# Mutations at the interface between a nanobody and a PadR family regulator

The nanobody covers a mostly helical surface on a PadR family transcriptional regulator from an unclassified Vulcanisaeta. The site mixes aromatic and aliphatic side chains with charged and polar ones, and it extends onto a loop at the end of the target chain.

Target sequence: MSQKALNRLMAKLTKENLWIYVVKLLMERPMYGYEIAREVRERFNINITNVGVYVVLYKMERDGLVETFMSDGSKMYRLSRKPWSFG

Starting nanobody: EVQLVESGGGLVQAGGSLRLFCAASGFILGDYPAAWLRQAPGKRREWVALINTVDETVYADSVKDRFTISRDNAKNTVSLQMNSLKPEDTAIYFCARLSFSSEALWGQGTQVTVSS

In silico complex, binder last:
Amino acid sequence: MSQKALNRLMAKLTKENLWIYVVKLLMERPMYGYEIAREVRERFNINITNVGVYVVLYKMERDGLVETFMSDGSKMYRLSRKPWSFG
Amino acid sequence: EVQLVESGGGLVQAGGSLRLFCAASGFILGDYPAAWLRQAPGKRREWVALINTVDETVYADSVKDRFTISRDNAKNTVSLQMNSLKPEDTAIYFCARLSFSSEALWGQGTQVTVSS
């Protein structure tokens, strides 16, 4: 494996690439955080801890990419339908 | 000093095309996800397109098949090709670098005006 191919593989397996995979999942339907973590690992073969997924979800919510609501007593995530607030 | 600077905005007639550029300085843009967002007059900012470090992309439904986000790592830039422009695409367009370990970095924006 070339160094460039290895670097691309590591980028795909790193936390910096979670943003797009979370968006892709939530374009299908809203999900609980544990579902997102499972789907990221199983569907996209991303090696990341649950904590790492929740950090990205927190940043996405703070920055207006996702929003949360309560469903069956647990927090559920969906893509924000509101325009992103700058700030 | 780290910064993003957008360029390429202007006035264009409906149906026309425009290409925006986002130039990064002080860091390697290709190591991070990047996004384009826009803010229309009297409206809140909305996301438009996202590209990750391996060039996978997603688009807002309103621009899908008309806009293309792409990356040129040799020039340390991200661009947004905008085709079949409509008056509702009129907005200030912002480039953003997203990061797990740092705060998001934003440019100052570039104005796109689409006349009917």

Residues are numbered sequentially along each chain, not by an antibody scheme. All structures and binding changes come from computational prediction, and none is measured. Each variant carries one nanobody mutation and is compared with the current lead, the best design up to that point.

## CDR1 and CDR3 around target Glu16 and Trp19

The first variant changes proline 33 to asparagine in CDR1, where the proline rests against target Glu16. The mutation is predicted to stabilize the complex, and this variant becomes the current lead. Asn33 forms a hydrogen bond to the backbone of Glu16, which a proline side chain cannot do. The nanobody also shifts, bringing its Gln39 against target Pro83 and Trp84 and losing the salt bridge from its Glu103 to target Arg62, so the new bond may be only part of the explanation.

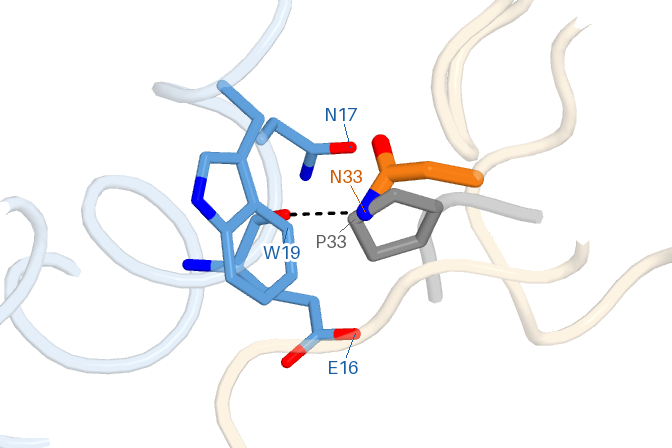
Proline 33 to asparagine, with the old side chain in gray, the new one in orange, and target Glu16, Asn17 and Trp19 in blue. Throughout, dashed lines are the polar contacts of just the one model drawn; the text goes by what most predictions agree on, which may be fewer bonds.

In CDR3, phenylalanine 100 to leucine replaces a ring that touches target Lys15, Glu16, Val55, Val56 and Lys59. This is expected to help, and it is carried forward. Leucine trades the Val55 contact for one with target Trp19, while nanobody Asn52 gains a hydrogen bond to the backbone of target Asn17. A smaller, more flexible hydrophobic group may settle more easily between these helices.

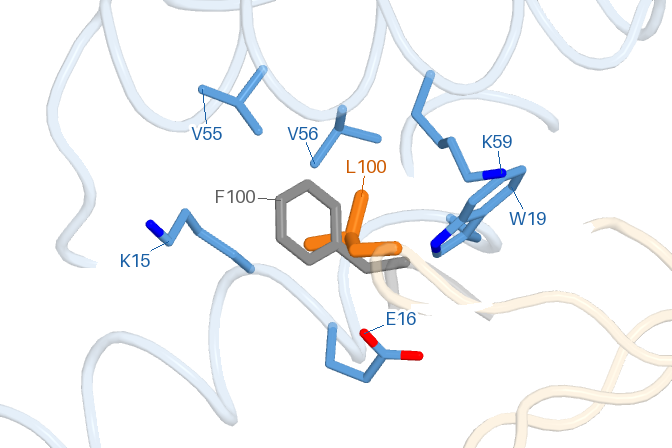
Phenylalanine 100 to leucine, among target Lys15, Glu16, Trp19, Val55, Val56 and Lys59.

Leucine 98 to valine shortens a CDR3 side chain that lies against target Trp19. It is predicted to diminish binding sharply, so the lead keeps Leu98. Valine still touches Trp19 and, in a shifted pose, meets target Phe86, but nanobody Gln39 loses its hold on target Trp84. The short, branched side chain probably fills this space less well.

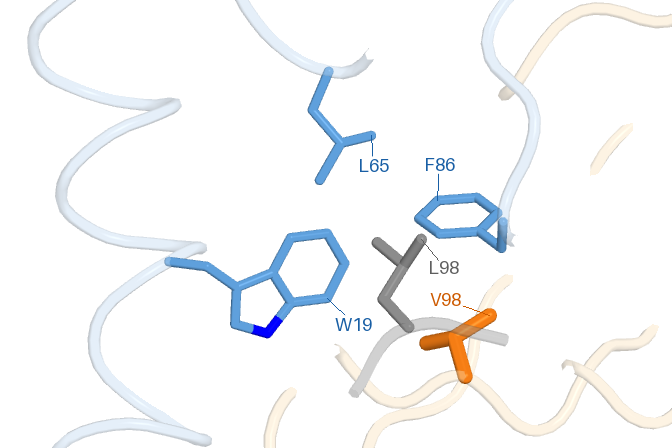
Leucine 98 to valine, with target Trp19, Leu65 and Phe86.

Leucine 98 to phenylalanine puts an aromatic ring at the same contact with target Trp19. The variant is predicted to boost binding and takes over as the current lead. Phe98 touches both Trp19 and target Phe86, and the pose adjusts so that nanobody Ala35 and Leu37 also meet Phe86. Nanobody Asn33 now bonds to Trp19 in place of target Glu16. Since valine reaches the same aromatic partners, the benefit likely comes from how fully the larger ring fills the space between them.

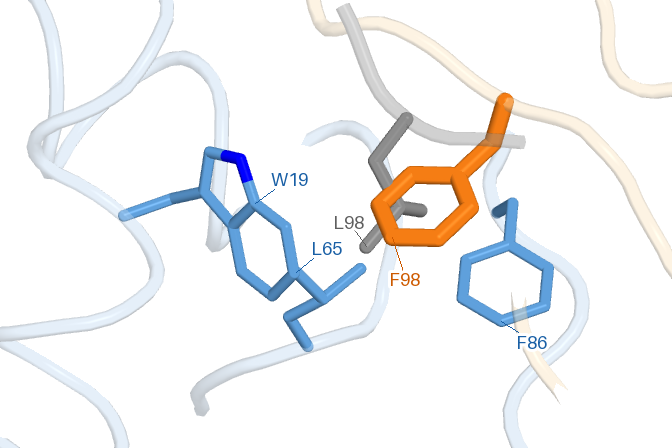
Leucine 98 to phenylalanine, with target Trp19, Leu65 and Phe86.

## CDR2 near target Tyr21 and Met27

Tyrosine 59 to phenylalanine removes the hydroxyl from a CDR2 residue that only grazes target Met27. Predicted binding is essentially unchanged, and the mutation is not adopted. The new ring is just as peripheral. Nanobody Glu56 loses its hydrogen bond to target Tyr21, and Val58 its contact with target Val23, at no evident cost.

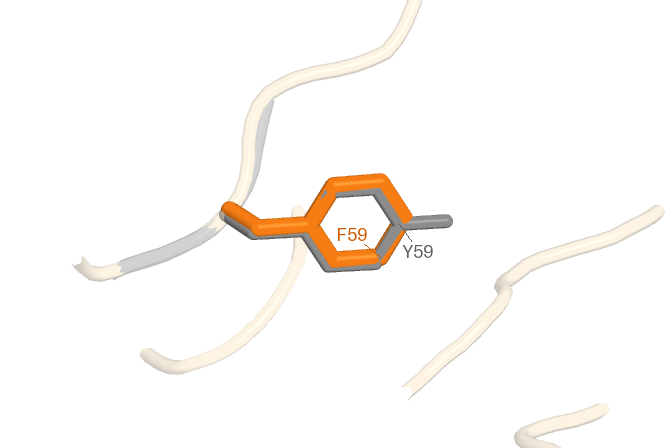
Tyrosine 59 to phenylalanine, with no target residue close enough to be drawn.

Glutamate 56 to arginine reverses the charge of a residue that touches target Ile20 and Tyr21 and hydrogen bonds to the latter. This is predicted to destabilize the complex severely, and Glu56 stays. Arginine keeps the Tyr21 bond but leaves Ile20, and the backbone of nanobody Thr57 loses its bond to target Lys24. Repulsion between the arginine and that lysine is a plausible cause.

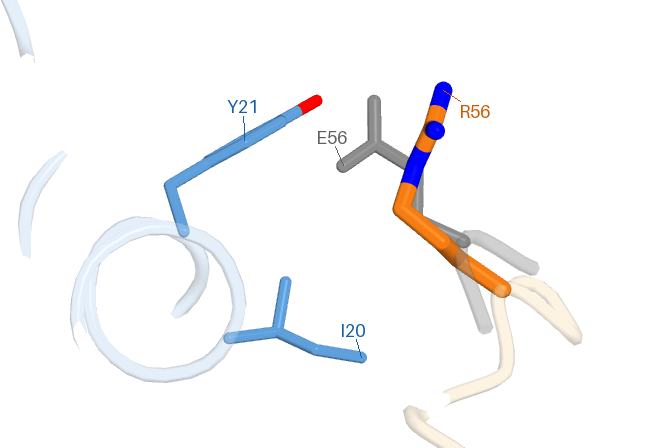
Glutamate 56 to arginine, beside target Ile20 and Tyr21.

## The aromatic patch and its surroundings

Phenylalanine 98 to aspartate swaps the ring between target Trp19 and Phe86 for a short acid. The change is expected to hurt badly and is set aside. No reliable arrangement of the complex emerges, so the new contacts are unknown. Aspartate would presumably remove the aromatic packing and leave a charge in nonpolar surroundings.

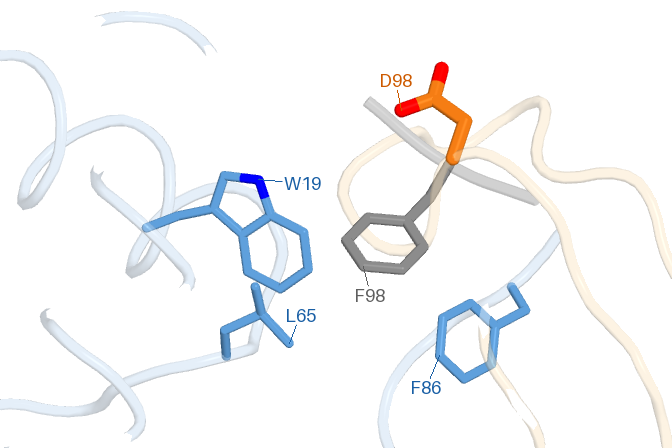
Phenylalanine 98 to aspartate, with target Trp19, Leu65 and Phe86.

Tyrosine 59 to aspartate introduces the same acid where the tyrosine brushes target Met27. It is expected neither to help nor to hurt, and the current lead stands. Asp59 hardly reaches Met27, and nanobody Val58 slips off target Val23. A charge here can probably remain in contact with water.

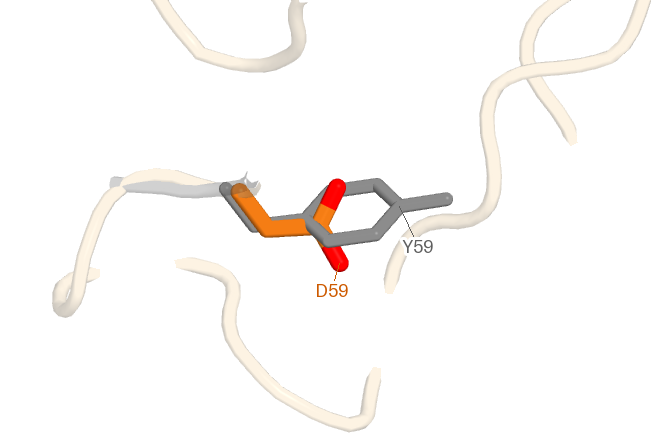
Tyrosine 59 to aspartate, with no target residue near enough to show.

In CDR1, alanine 35 to asparagine enlarges a side chain that sits against target Phe86. The mutation is predicted to diminish binding greatly and is dropped. The nanobody can no longer be placed with confidence. A polar amide may be both too large and too costly to bury where a methyl group meets the ring.

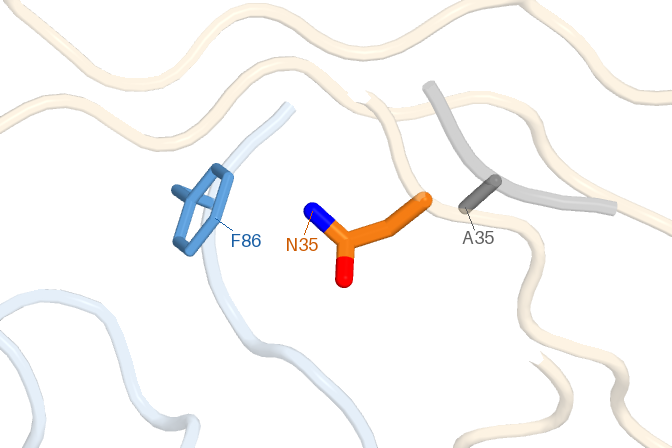
Alanine 35 to asparagine, next to target Phe86.

## CDR2 and CDR3 along the target helices

Leucine 100 to lysine alters a residue that, in the current lead, leans on target Lys59 and bonds through its backbone to target Arg62. The variant is predicted to destabilize the complex strongly, so leucine is retained. Its pose is too uncertain to interpret, although an added positive charge beside those basic target residues is likely to be unfavorable.

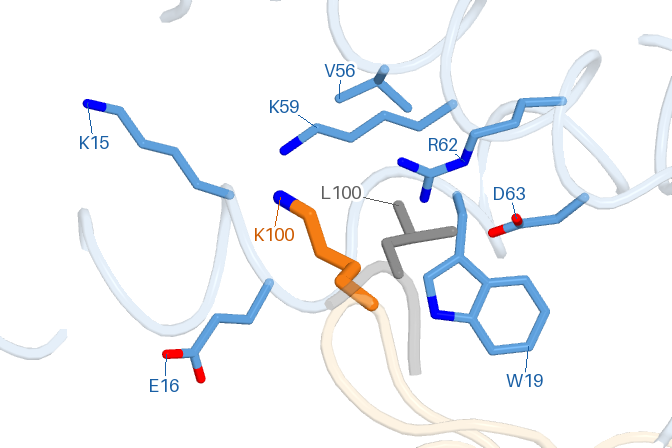
Leucine 100 to lysine, with target residues including Trp19, Val56, Lys59, Arg62 and Asp63.

Glutamate 56 to aspartate shortens the acid that contacts target Ile20 and Tyr21. Binding is predicted to stay about level, and the lead keeps glutamate. Aspartate preserves that packing and the hydrogen bond to Tyr21, though nanobody Asn52 loses its bond to target Asn17. Together with the arginine variant, this suggests that charge matters more here than exact reach.

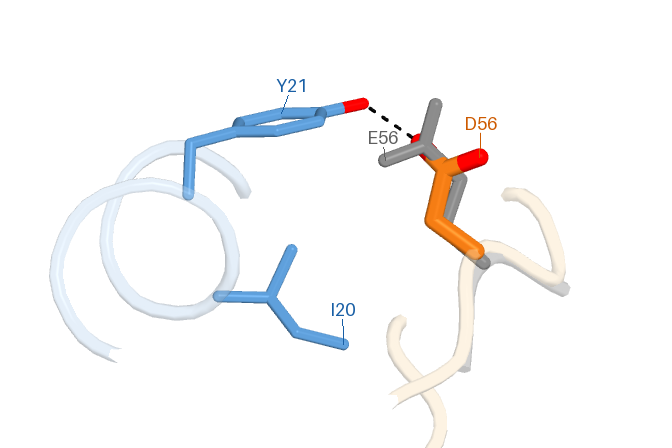
Glutamate 56 to aspartate, beside target Ile20 and Tyr21.

Asparagine 52 to histidine replaces a CDR2 amide that hydrogen bonds to target Asn17 and nestles against target Trp19 and Ile20. This is expected to hurt considerably and is not kept. The prediction yields no dependable pose. Histidine can also form hydrogen bonds, but its ring may not fit so confined a site.

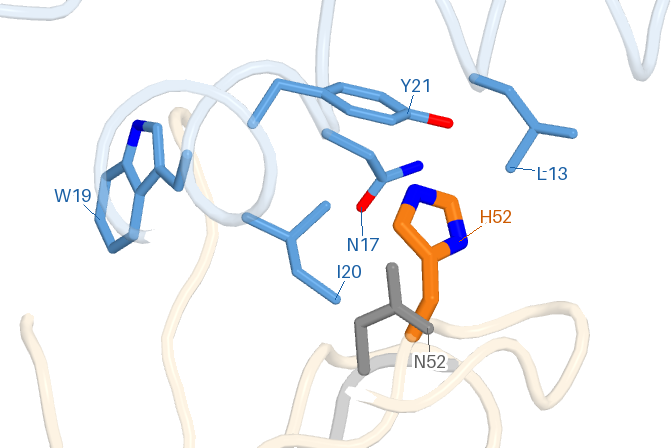
Asparagine 52 to histidine, with target Leu13, Asn17, Trp19, Ile20 and Tyr21.

Leucine 100 to valine trims the side chain lying against target Lys59 while keeping it hydrophobic. The mutation is predicted to diminish binding steeply, leaving the lead as it is. With the placement uncertain, no new contacts can be assigned. Hydrophobicity alone seems insufficient, and valine, which branches right next to the backbone, may lack the reach of leucine or phenylalanine.

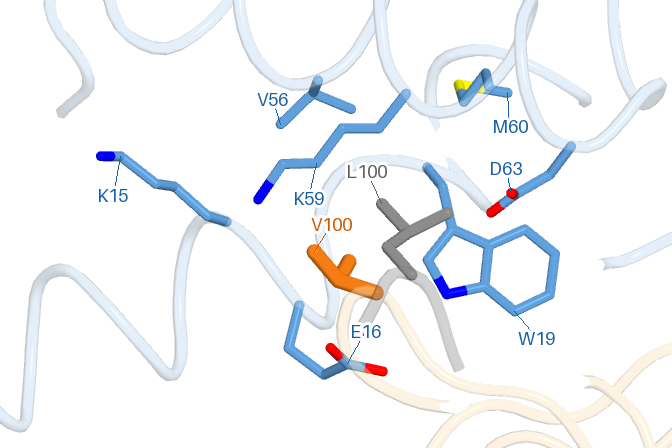
Leucine 100 to valine, with target residues including Trp19, Val56, Lys59 and Met60.

## The nanobody strands facing target Trp19, Met27 and Phe86

Isoleucine 51 to histidine changes a CDR2 residue that has only marginal contact with target Trp19. It is predicted to destabilize the complex markedly, and Ile51 remains. Histidine scarcely touches target Ile20, but the pose shifts: nanobody Ala35 and Leu37 leave target Phe86, and Arg45 trades its bond to the backbone of target Trp84 for one to target Ser80. This isoleucine usually points into a nanobody's own core, so the effect may be indirect, through poorer support of the binding face.

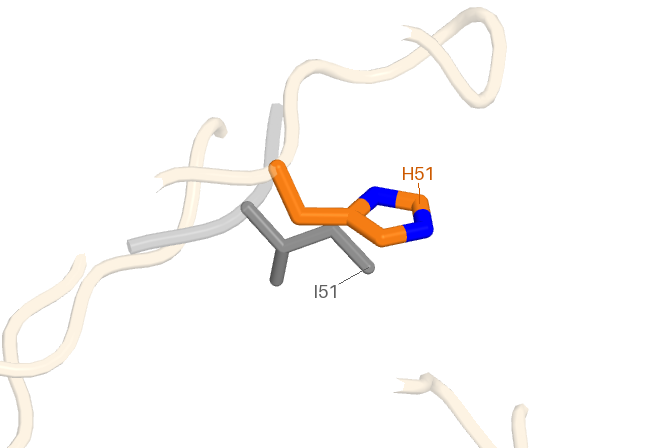
Isoleucine 51 to histidine, with no target residue within drawing range.

Alanine 35 to glycine removes the methyl group that meets target Phe86. The change is expected to hurt a great deal and is discarded. Glycine makes no consistent contact with the target, and nanobody Val58 loses target Met27. Lost packing and a looser backbone may both contribute. Given the asparagine result, alanine appears closely matched to the available space.

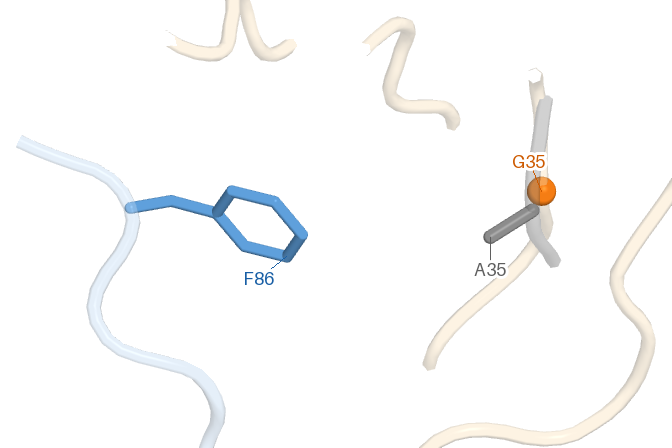
Alanine 35 to glycine, next to target Phe86.

Tyrosine 59 to asparagine puts a small amide at the glancing contact with target Met27. The predicted stability of the complex is about the same, and tyrosine stays. Asn59 remains at the fringe, while nanobody Glu56 gains contact with target Lys24 and Val58 loses target Val23. Aromatic, acidic and neutral polar replacements all fare alike, which suggests that this side chain contributes little.

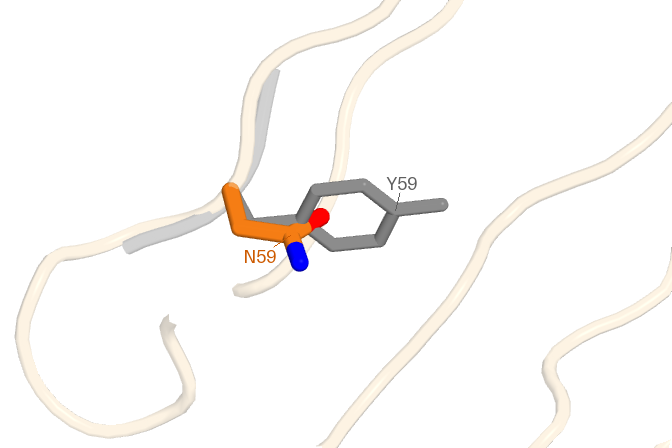
Tyrosine 59 to asparagine, with no target residue close enough to appear.

Leucine 50 to methionine places a longer, unbranched side chain where leucine touches target Trp19 and Trp84. It is predicted to diminish binding substantially and is not carried forward. Methionine keeps Trp19 but exchanges Trp84 for target Val23. Nanobody Ala35 also loses target Phe86, Arg45 its bond to the backbone of target Trp84, and Val58 its contact with target Met27. The shape of leucine may help seat the target's terminal loop.

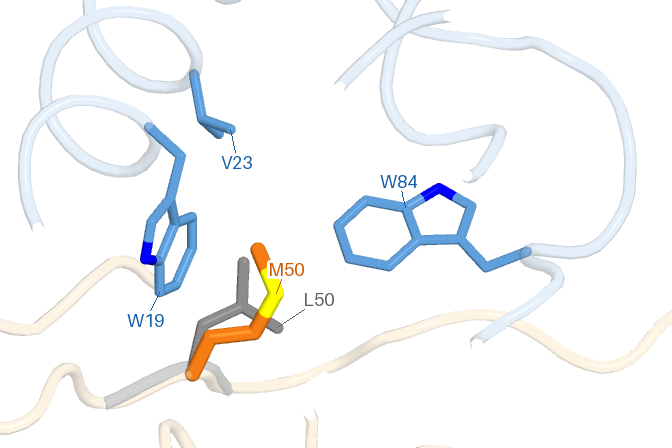
Leucine 50 to methionine, with target Trp19, Val23 and Trp84.

Asparagine 52 to valine substitutes a nonpolar group for the amide that contacts target Asn17, Trp19 and Ile20. This is predicted to destabilize the complex heavily, so Asn52 is retained. No trustworthy pose is found. The Asp56 variant loses the hydrogen bond from Asn52 to Asn17 without penalty, so the results for valine and histidine probably reflect shape and polarity more than that bond alone.

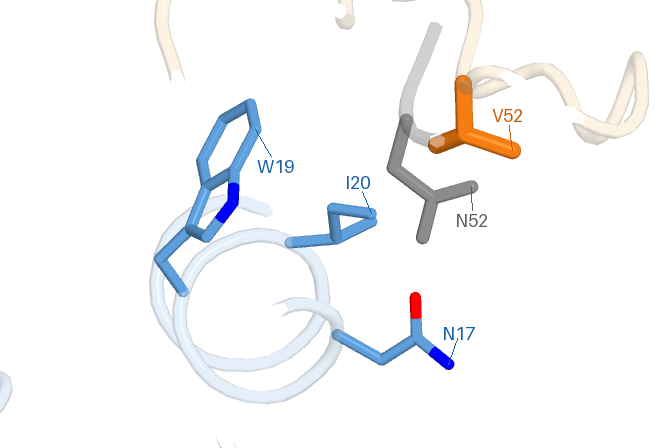
Asparagine 52 to valine, with target Asn17, Trp19 and Ile20.

## The interface as a whole

The best design combines proline 33 to asparagine, phenylalanine 100 to leucine and leucine 98 to phenylalanine. It is predicted to bind far better than the starting nanobody, and its interface is modelled with confidence.

Final nanobody: EVQLVESGGGLVQAGGSLRLFCAASGFILGDYNAAWLRQAPGKRREWVALINTVDETVYADSVKDRFTISRDNAKNTVSLQMNSLKPEDTAIYFCARFSLSSEALWGQGTQVTVSS

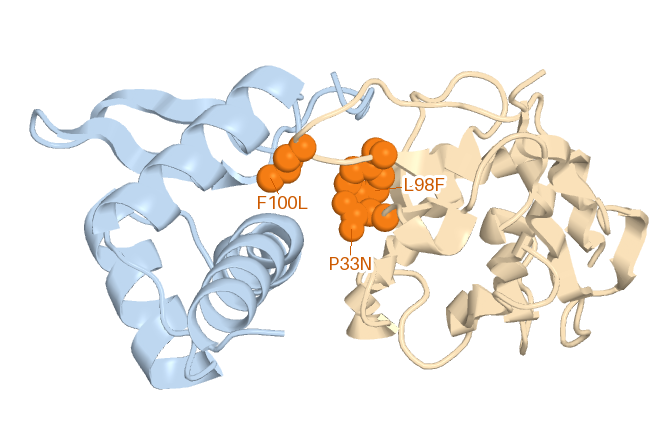
The final complex, with the target in pale blue, the nanobody in pale orange, and the side chains that differ from the start as orange spheres.

The predictions favor a binder that fits closely around target Trp19 and the loop bearing Trp84 and Phe86. On the nanobody, that means an aromatic ring at position 98, alanine at 35 and leucine at 50, with framework Leu37, Arg45, Trp47 and Trp106 also contacting the loop. Along the helices, they favor compact amides at 33 and 52 for target Trp19 and Asn17, an acid of either length at 56 beside target Tyr21, and leucine at 100 against target Lys59. Nanobody Ile51 is best preserved despite its slight contact, whereas position 59 accepts every replacement tried.

The changes predicted to be worth avoiding are positive charge at 56 or 100, an acid at 98, valine at 52, 98 or 100, histidine at 51 or 52, methionine at 50, and either glycine or asparagine at 35. At the closely packed positions, even a chemically conservative mutation can be expected to hurt if it changes the side chain's shape.